The starting design is a nanobody modelled against ATP synthase subunit F from Tissierellales. All structures and binding outcomes here come from computation rather than measurement, and numbering runs sequentially along each chain.

Target: MISFAISRNRDVLRGLRLSGIDGVFCKDKNDLKTNFLETKEKKNIGLIILTEPDFNEIEEEVTKVKIKNSLPLIVTIPGINGLEDKNFILKYIKDSIGLKI

Starting nanobody: EVQLLESGGGEVQPGGSLRLSCAASGFTVSNYYMSWYRQAPGKQREWVSVITKRGRTAYAESVKGRFTISRDNAKNTLYLQMSSLRAEDTAVYYCARSRMTPEGFIVLSWGQGTLVTVKP

Backbone model:
């Protein structure tokens, strides 16, 4: 199972990639929705990472997945400019889902 | 004390409409994910609809386009407007207060339910 980021924010994706977390850049809301709907079906992805602004943009789609109480897990991280330290980003994600380092 | 009191259930003909209400006390509805669930005789309780803290809505596929969830923050009340009702909508309907976690929804409180019967 791997973690995967979906975002309109290149800086967040860059920071997560430095921490070993792959992702996909989305140019707009439609791209964000499309990538989320495709990624949620991938069986090797156990965790989807969204920024809070991206979550808010596709909240309906995310909520429908969370209602099922099944994989993938979905974590929301703070928005732009708060996530420049790769160790902080990784710790924030682990704390949000209760993983030990 | 948290309470959720549903009302507005009853009997209706197929194609008819009903409006369910859930009066909340002990908490503010806009601070939570508020949901409707339903349970038909002999079946497991299933999710119907949710309204988020920010006011966004989502629906189970079986009710989308026919049901509308809403809230009135001044009255601290959740609503479910049901239209184009079908026999398969017959169930006890429950109001729920929930919180979202990375793992999914956690239901914190349930109402006692209100019965909706769609006559054949």
């Amino acid at each position: 199972m791997i973690s995967f980021a979906i975002s309109r924010n290149r800086d967040v994706l860059r920071g997560l990639r430095l921490s070993g977390i792959d992702g996909v850049f989305c140019k707009d809301k439609n791209d964000l929705k499309t990538n989320f709907l495709e990624t949620k079906e991938k069986k090797n992805i156990g965790l989807i990472i969204l920024t809070e602004p991206d979550f808010n943009e596709i909240e309906e789609e995310v909520t429908k997945v969370k209602i099922k109480n099944s994989l993938p897990l979905i974590v929301t991280i703070p928005g732009i400019n708060g996530l420049e330290d790769k160790n902080f980003i990784l710790k924030y994600i682990k704390d949000s889902i209760g993983l030990k380092i | 004390e948290v309470q959720l009191l549903e009302s507005g259930g009853g009997e209706v003909q197929p194609g008819g409409s009903l409006r369910l209400s859930c009066a909340a006390s002990g908490f503010t509805v806009s601070n939570y994910y508020m949901s409707w669930y339903r349970q038909a005789p002999g079946k497991q309780r299933e999710w119907v609809s949710v309204i988020t803290k920010r006011g966004r809505t989502a629906y189970a596929e079986s009710v989308k386009g026919r049901f509308t969830i809403s809230r009135d923050n001044a009255k601290n009340t959740l609503y479910l407007q049901m239209s184009s009702l079908r026999a398969e909508d017959t169930a006890v309907y429950y109001c729920a207060r929930s919180r979202m976690t990375p793992e999914g929804f956690i239901v914190l409180s349930w109402g006692q339910g209100t019965l909706v019967t769609v006559k054949p």

The nanobody's Tyr33 (CDR1) and Thr52 (CDR2) meet target Glu59, while framework Trp47 rests against target Ile67 along the same helix. CDR3 hydrogen-bonds to target Lys66 and reaches a nearby strand. This is the first baseline, the best design so far, on which new mutations are made and judged.

Q: Is binding impaired by p.Tyr33His with p.Arg54Phe?

A: Yes, it's predicted to be impaired. In the baseline, Tyr33 hydrogen-bonds to target Glu59, and CDR2's Arg54 lies against target Asn56. The variant can't be placed reliably, and neither mutation can be singled out.

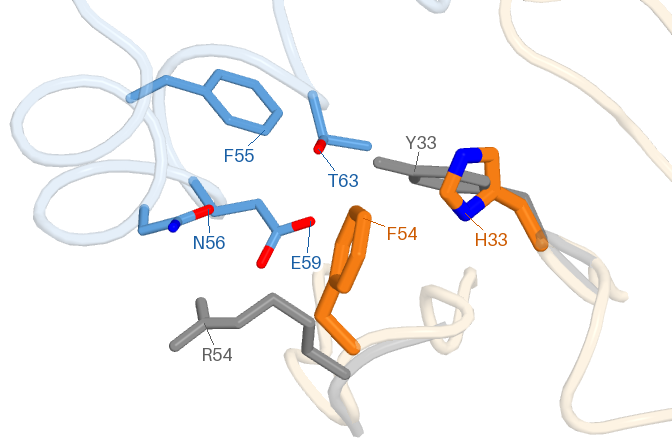
Mutations p.Tyr33His and p.Arg54Phe overlaid on the baseline pose near target Asn56 and Glu59, with old side chains gray, new ones orange and target residues blue. Here and below, any dashes link polar atoms that lie close in one sampled model; the text follows the consensus of the predictions, so the two can differ.

Q: Does pairing p.Thr52His with p.Pro102Trp improve binding, or is it a liability?

A: It's a predicted liability. Thr52 originally touches target Glu59, while CDR3's Pro102 bonds through its backbone to target Lys66 and Ile74. Larger rings may not fit, but the new pose is too uncertain to tell.

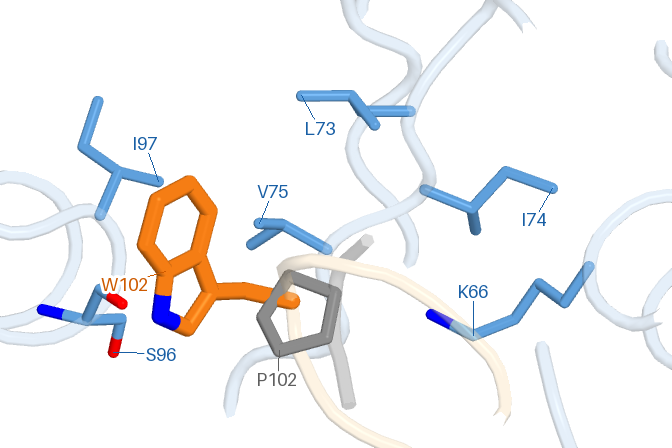
Mutation p.Pro102Trp near target Lys66, Ile74 and Ile97.

Q: Does p.Phe105Asn leave binding intact?

A: Yes, and it improves predicted binding, becoming the baseline. This CDR3 position keeps its contacts with target Ile67 and Asn69 and adds a backbone-to-backbone hydrogen bond with target Lys66. The smaller residue may let the loop settle, outweighing lost contacts at binder Arg56 and Met100.

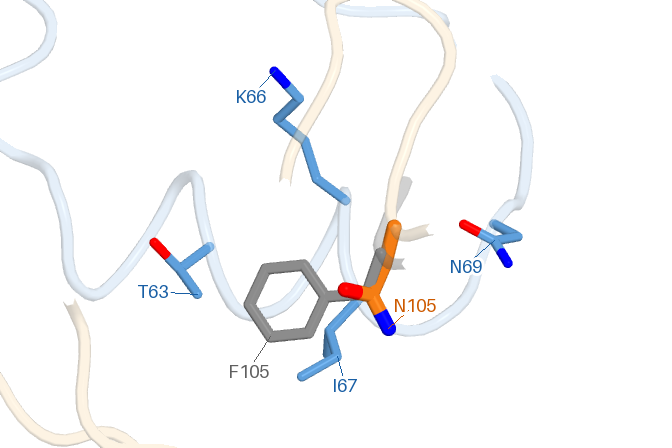
Mutation p.Phe105Asn beside target Lys66, Ile67 and Asn69.

Q: Is the interaction likely to be reinforced by p.Ser35Trp with p.Glu103Asn?

A: No, likely undermined. Ser35 in CDR1 originally grazes target Ile67, and Glu103 in CDR3 skims target Leu73 and Ile97. No dependable pose emerges afterward, perhaps because tryptophan needs much more room than serine.

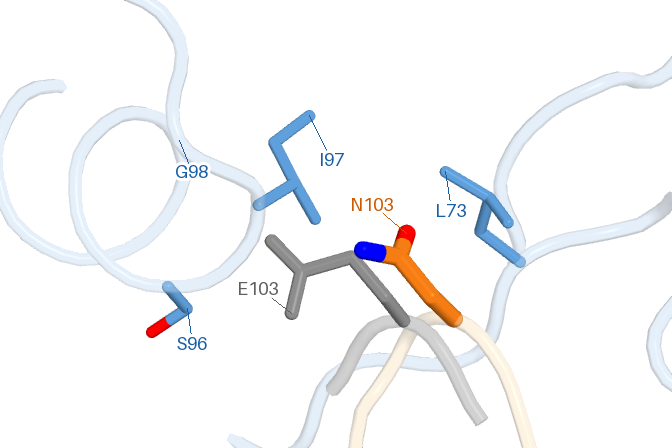
Mutation p.Glu103Asn near target Leu73, Ser96 and Ile97.

Q: Is binding impaired by p.Thr57Lys?

A: No, it's preserved in the model, and the baseline stays. Either residue at this CDR2 position only brushes target Glu60, so the added positive charge forms no salt bridge.

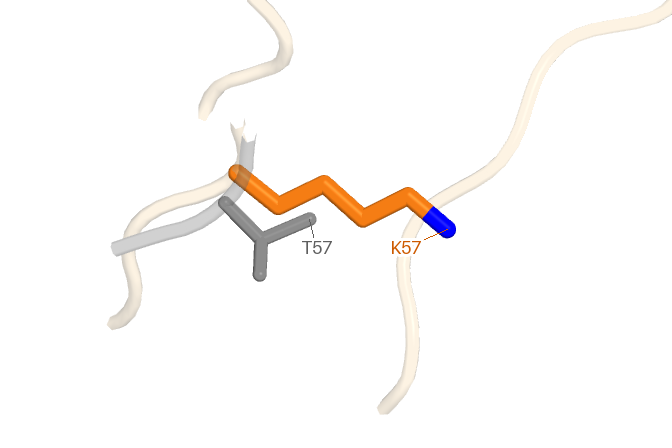
Mutation p.Thr57Lys, with no target residue close enough to draw.

Q: Does combining p.Glu103Leu and p.Gly104Glu improve binding, or is it a liability?

A: It improves predicted binding, and both CDR3 mutations carry forward. Leu103 nestles against target Leu73, Ser96 and Ile97, a largely nonpolar patch that glutamate hardly reached, while position 104 stays peripheral. Binder Pro102 gains backbone hydrogen bonds to target Lys66 and Thr76, though binder Asn105 loses its bond to that lysine. The mutations' separate shares are unknown.

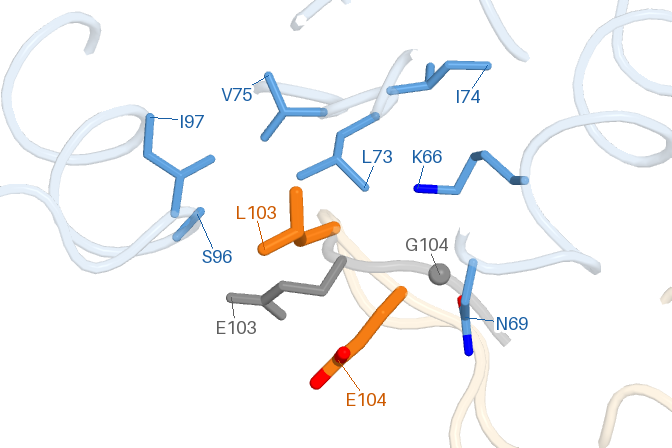
Mutations p.Glu103Leu and p.Gly104Glu with target Lys66, Asn69, Leu73 and Ile97.

Q: Do p.Pro102Thr and p.Leu103Gln leave binding intact?

A: No, they impair modelled binding. Position 102 loses its backbone bonds and its packing against target Tyr92, and polar Gln103 only skims the patch leucine occupied. Proline's rigid ring may help hold the loop in shape.

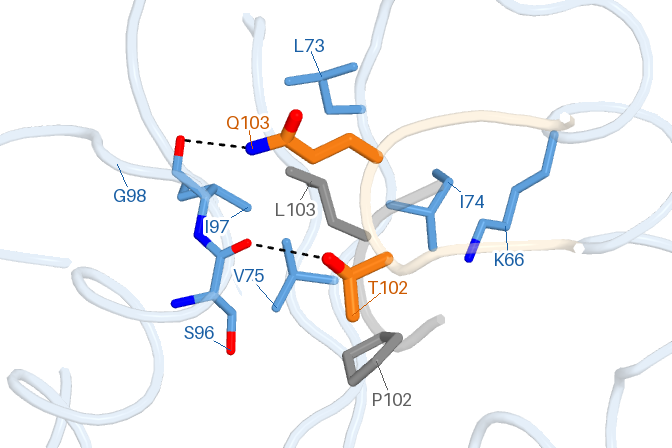
Mutations p.Pro102Thr and p.Leu103Gln near target Lys66, Leu73 and Ile97.

Q: Is the interaction likely to be reinforced by p.Arg54Gln?

A: No, likely undermined, and severely. Neutral glutamine gives up arginine's salt bridge to target Glu59, and binder Tyr33 and Thr52 lose their hydrogen bonds to it too. Binder Arg56 takes over the bridge, apparently without making up the loss.

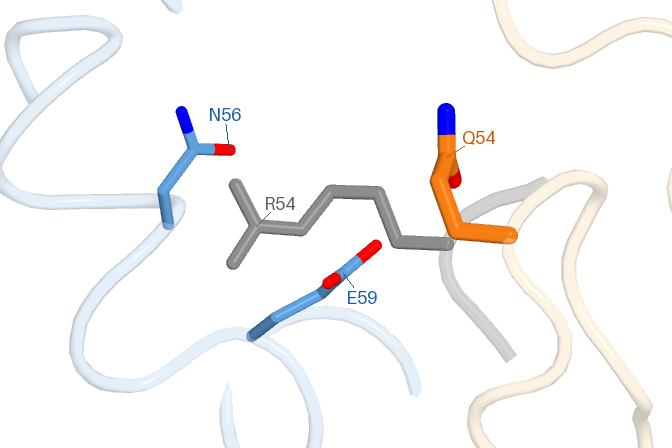
Mutation p.Arg54Gln beside target Asn56 and Glu59.

Q: Is binding impaired by p.Arg54Ile with p.Arg56Ala?

A: Yes, predicted binding is greatly impaired. Isoleucine still touches target Glu59 but cannot pair with its charge, and alanine gives up Arg56's packing against target Glu59 and Glu60. CDR2 now faces this acidic patch without either arginine.

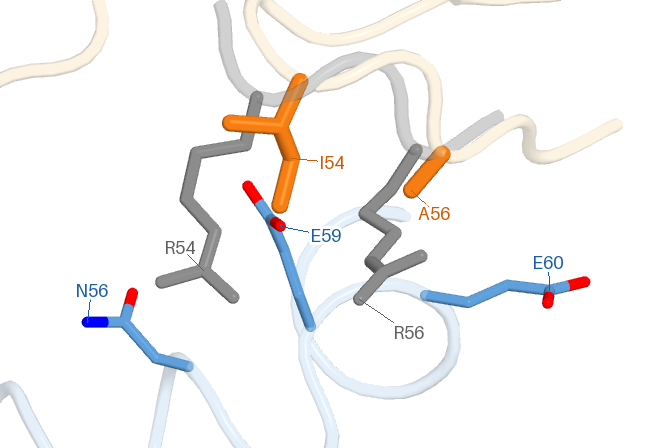
Mutations p.Arg54Ile and p.Arg56Ala near target Asn56, Glu59 and Glu60.

Q: Does p.Arg54Tyr improve binding, or is it a liability?

A: It's a major predicted liability. Tyrosine makes only glancing contact with target Glu59, and a substitute salt bridge from binder Arg56 again fails to compensate. Where the positive charge sits seems to matter.

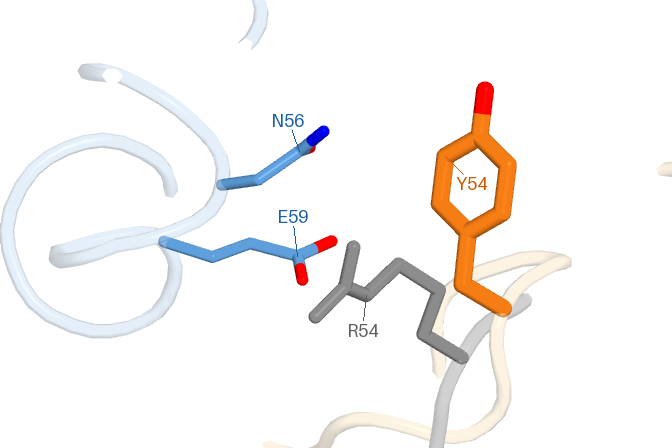
Mutation p.Arg54Tyr beside target Asn56 and Glu59.

Q: Does p.Arg56Asn leave binding intact?

A: Yes, and it improves computed binding, giving a new baseline. The binder's Asn56 stays against target Glu60 and hydrogen-bonds to target Glu59, where arginine merely rested. With binder Arg54 already supplying charge, a short neutral donor may fit better.

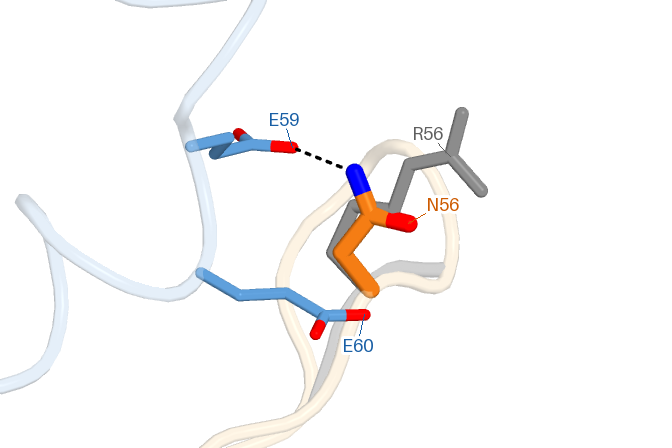
Mutation p.Arg56Asn beside target Glu59 and Glu60.

Q: Is the interaction likely to be reinforced by p.Ser35Tyr?

A: No, likely undermined by a wide margin. Serine sits just within reach of target Ile67, and with tyrosine the complex can't be modelled confidently. As with the earlier tryptophan, crowding is a plausible cause.

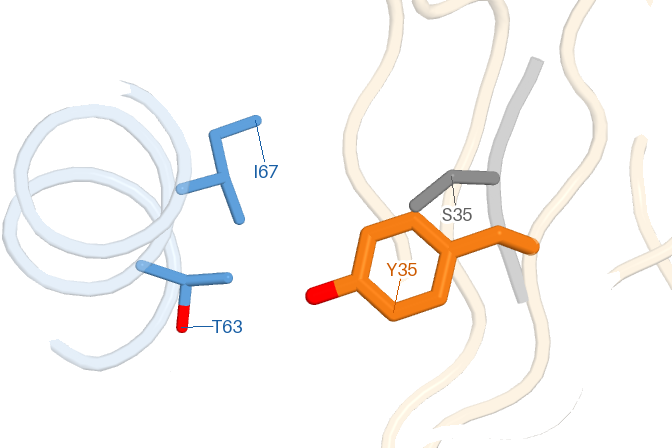
Mutation p.Ser35Tyr near target Thr63 and Ile67.

Q: Is binding impaired by p.Leu103Glu?

A: No, it's predicted to be preserved, and the baseline keeps leucine. Glutamate trades packing against target Leu73 and Ile97 for light contacts, including target Lys66 and Tyr92. A hydrophobic side chain therefore appears optional here.

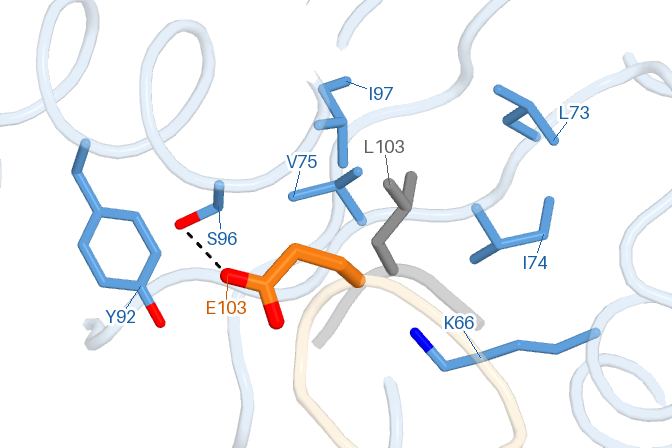
Mutation p.Leu103Glu among target Lys66, Leu73, Tyr92 and Ile97.

Q: Does p.Asn56Arg with p.Met100Leu improve binding, or is it a liability?

A: It's a liability in the model. Restoring arginine removes position 56's hydrogen bond to target Glu59, undoing an earlier gain. In CDR3, Leu100 keeps methionine's contact with target Lys66 but not Ile67, which may add to the cost.

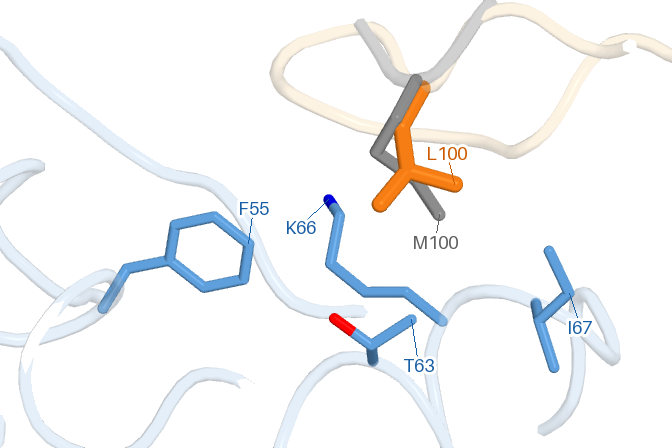
Mutation p.Met100Leu near target Thr63, Lys66 and Ile67.

Q: Do p.Tyr33His and p.Tyr59Arg leave binding intact?

A: No, they impair predicted binding. The shorter His33 loses tyrosine's hydrogen bond to target Glu59 and its contact with target Thr63. CDR2's position 59 only grazes target Lys64 either way, so the visible losses are at 33, though neither mutation is tested alone.

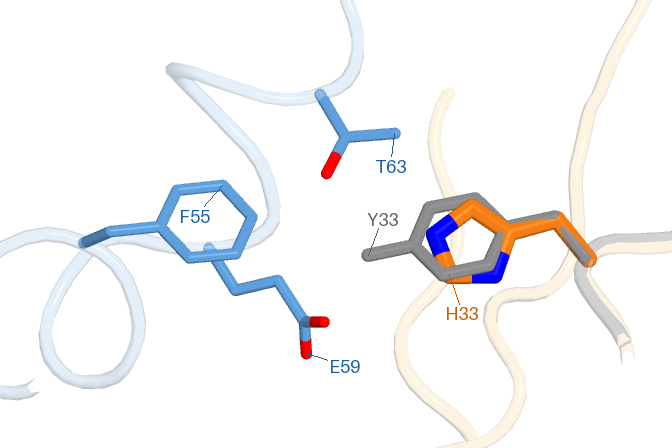
Mutation p.Tyr33His near target Phe55, Glu59 and Thr63.

Q: Is the interaction likely to be reinforced by p.Tyr59Trp with p.Leu103Glu?

A: Yes, likely reinforced, and both join the baseline. Glu103 lies against target Ser96 and Ile97, where leucine met Leu73 and Ile97. Since p.Leu103Glu alone is neutral, the gain seems to involve Trp59. Like tyrosine, however, it only brushes target Lys64, so its contacts don't explain why.

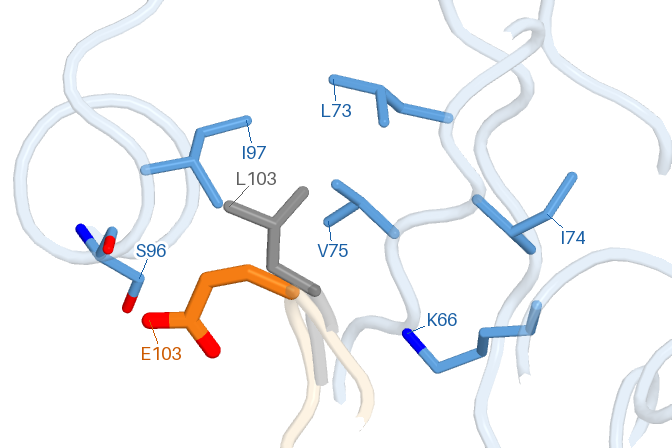
Mutation p.Leu103Glu near target Leu73, Ser96 and Ile97.

Q: Is binding impaired by p.Pro102Ile?

A: Yes, modelled binding is sharply impaired. Isoleucine keeps the hydrogen bond to target Lys66 and touches target Val75 and Ser96, but loses the backbone pairing with target Thr76 and the packing against Tyr92. As with threonine, the loop may miss proline's constraint.

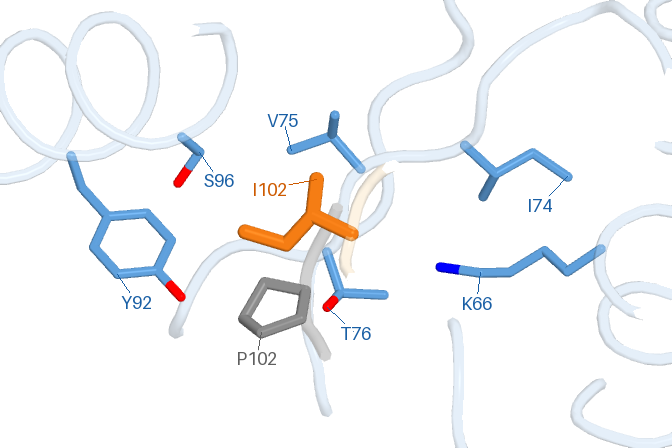
Mutation p.Pro102Ile among target Lys66, Val75, Thr76 and Tyr92.

The best design overall carries p.Arg56Asn, p.Tyr59Trp, p.Gly104Glu and p.Phe105Asn, with position 103 back at its original glutamate. It is predicted to bind far better than the start, with a confidently modelled interface.

Final nanobody: EVQLLESGGGEVQPGGSLRLSCAASGFTVSNYYMSWYRQAPGKQREWVSVITKRGNTAWAESVKGRFTISRDNAKNTLYLQMSSLRAEDTAVYYCARSRMTPEENIVLSWGQGTLVTVKP

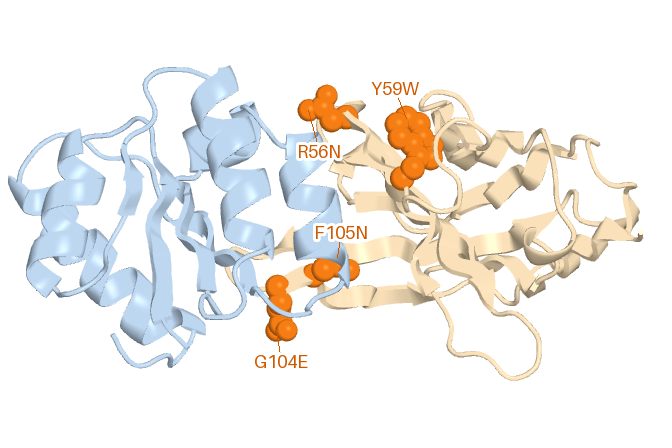
The final complex, with the target pale blue, the binder pale orange and side chains that differ from the start as orange spheres.

Against this target, the predictions favor surrounding its Glu59 with a positive charge from binder Arg54 and hydrogen bonds from binder Tyr33, Thr52 and Asn56. Farther along the helix, target Ile67 is covered by the binder's nonpolar Trp47, Val50 and Met100, with asparagine preferred to phenylalanine at 105. In CDR3 they favor Pro102, whose backbone bonds to target Lys66 and Thr76. Binder position 103 accepts leucine or glutamate, and tryptophan at 59 appears helpful for reasons that remain unclear.

The predictions argue against removing the binder's charge at 54, replacing its proline at 102 or putting a bulky aromatic at 35. Histidine at 33 also looks unfavorable, though that evidence comes only from paired mutations.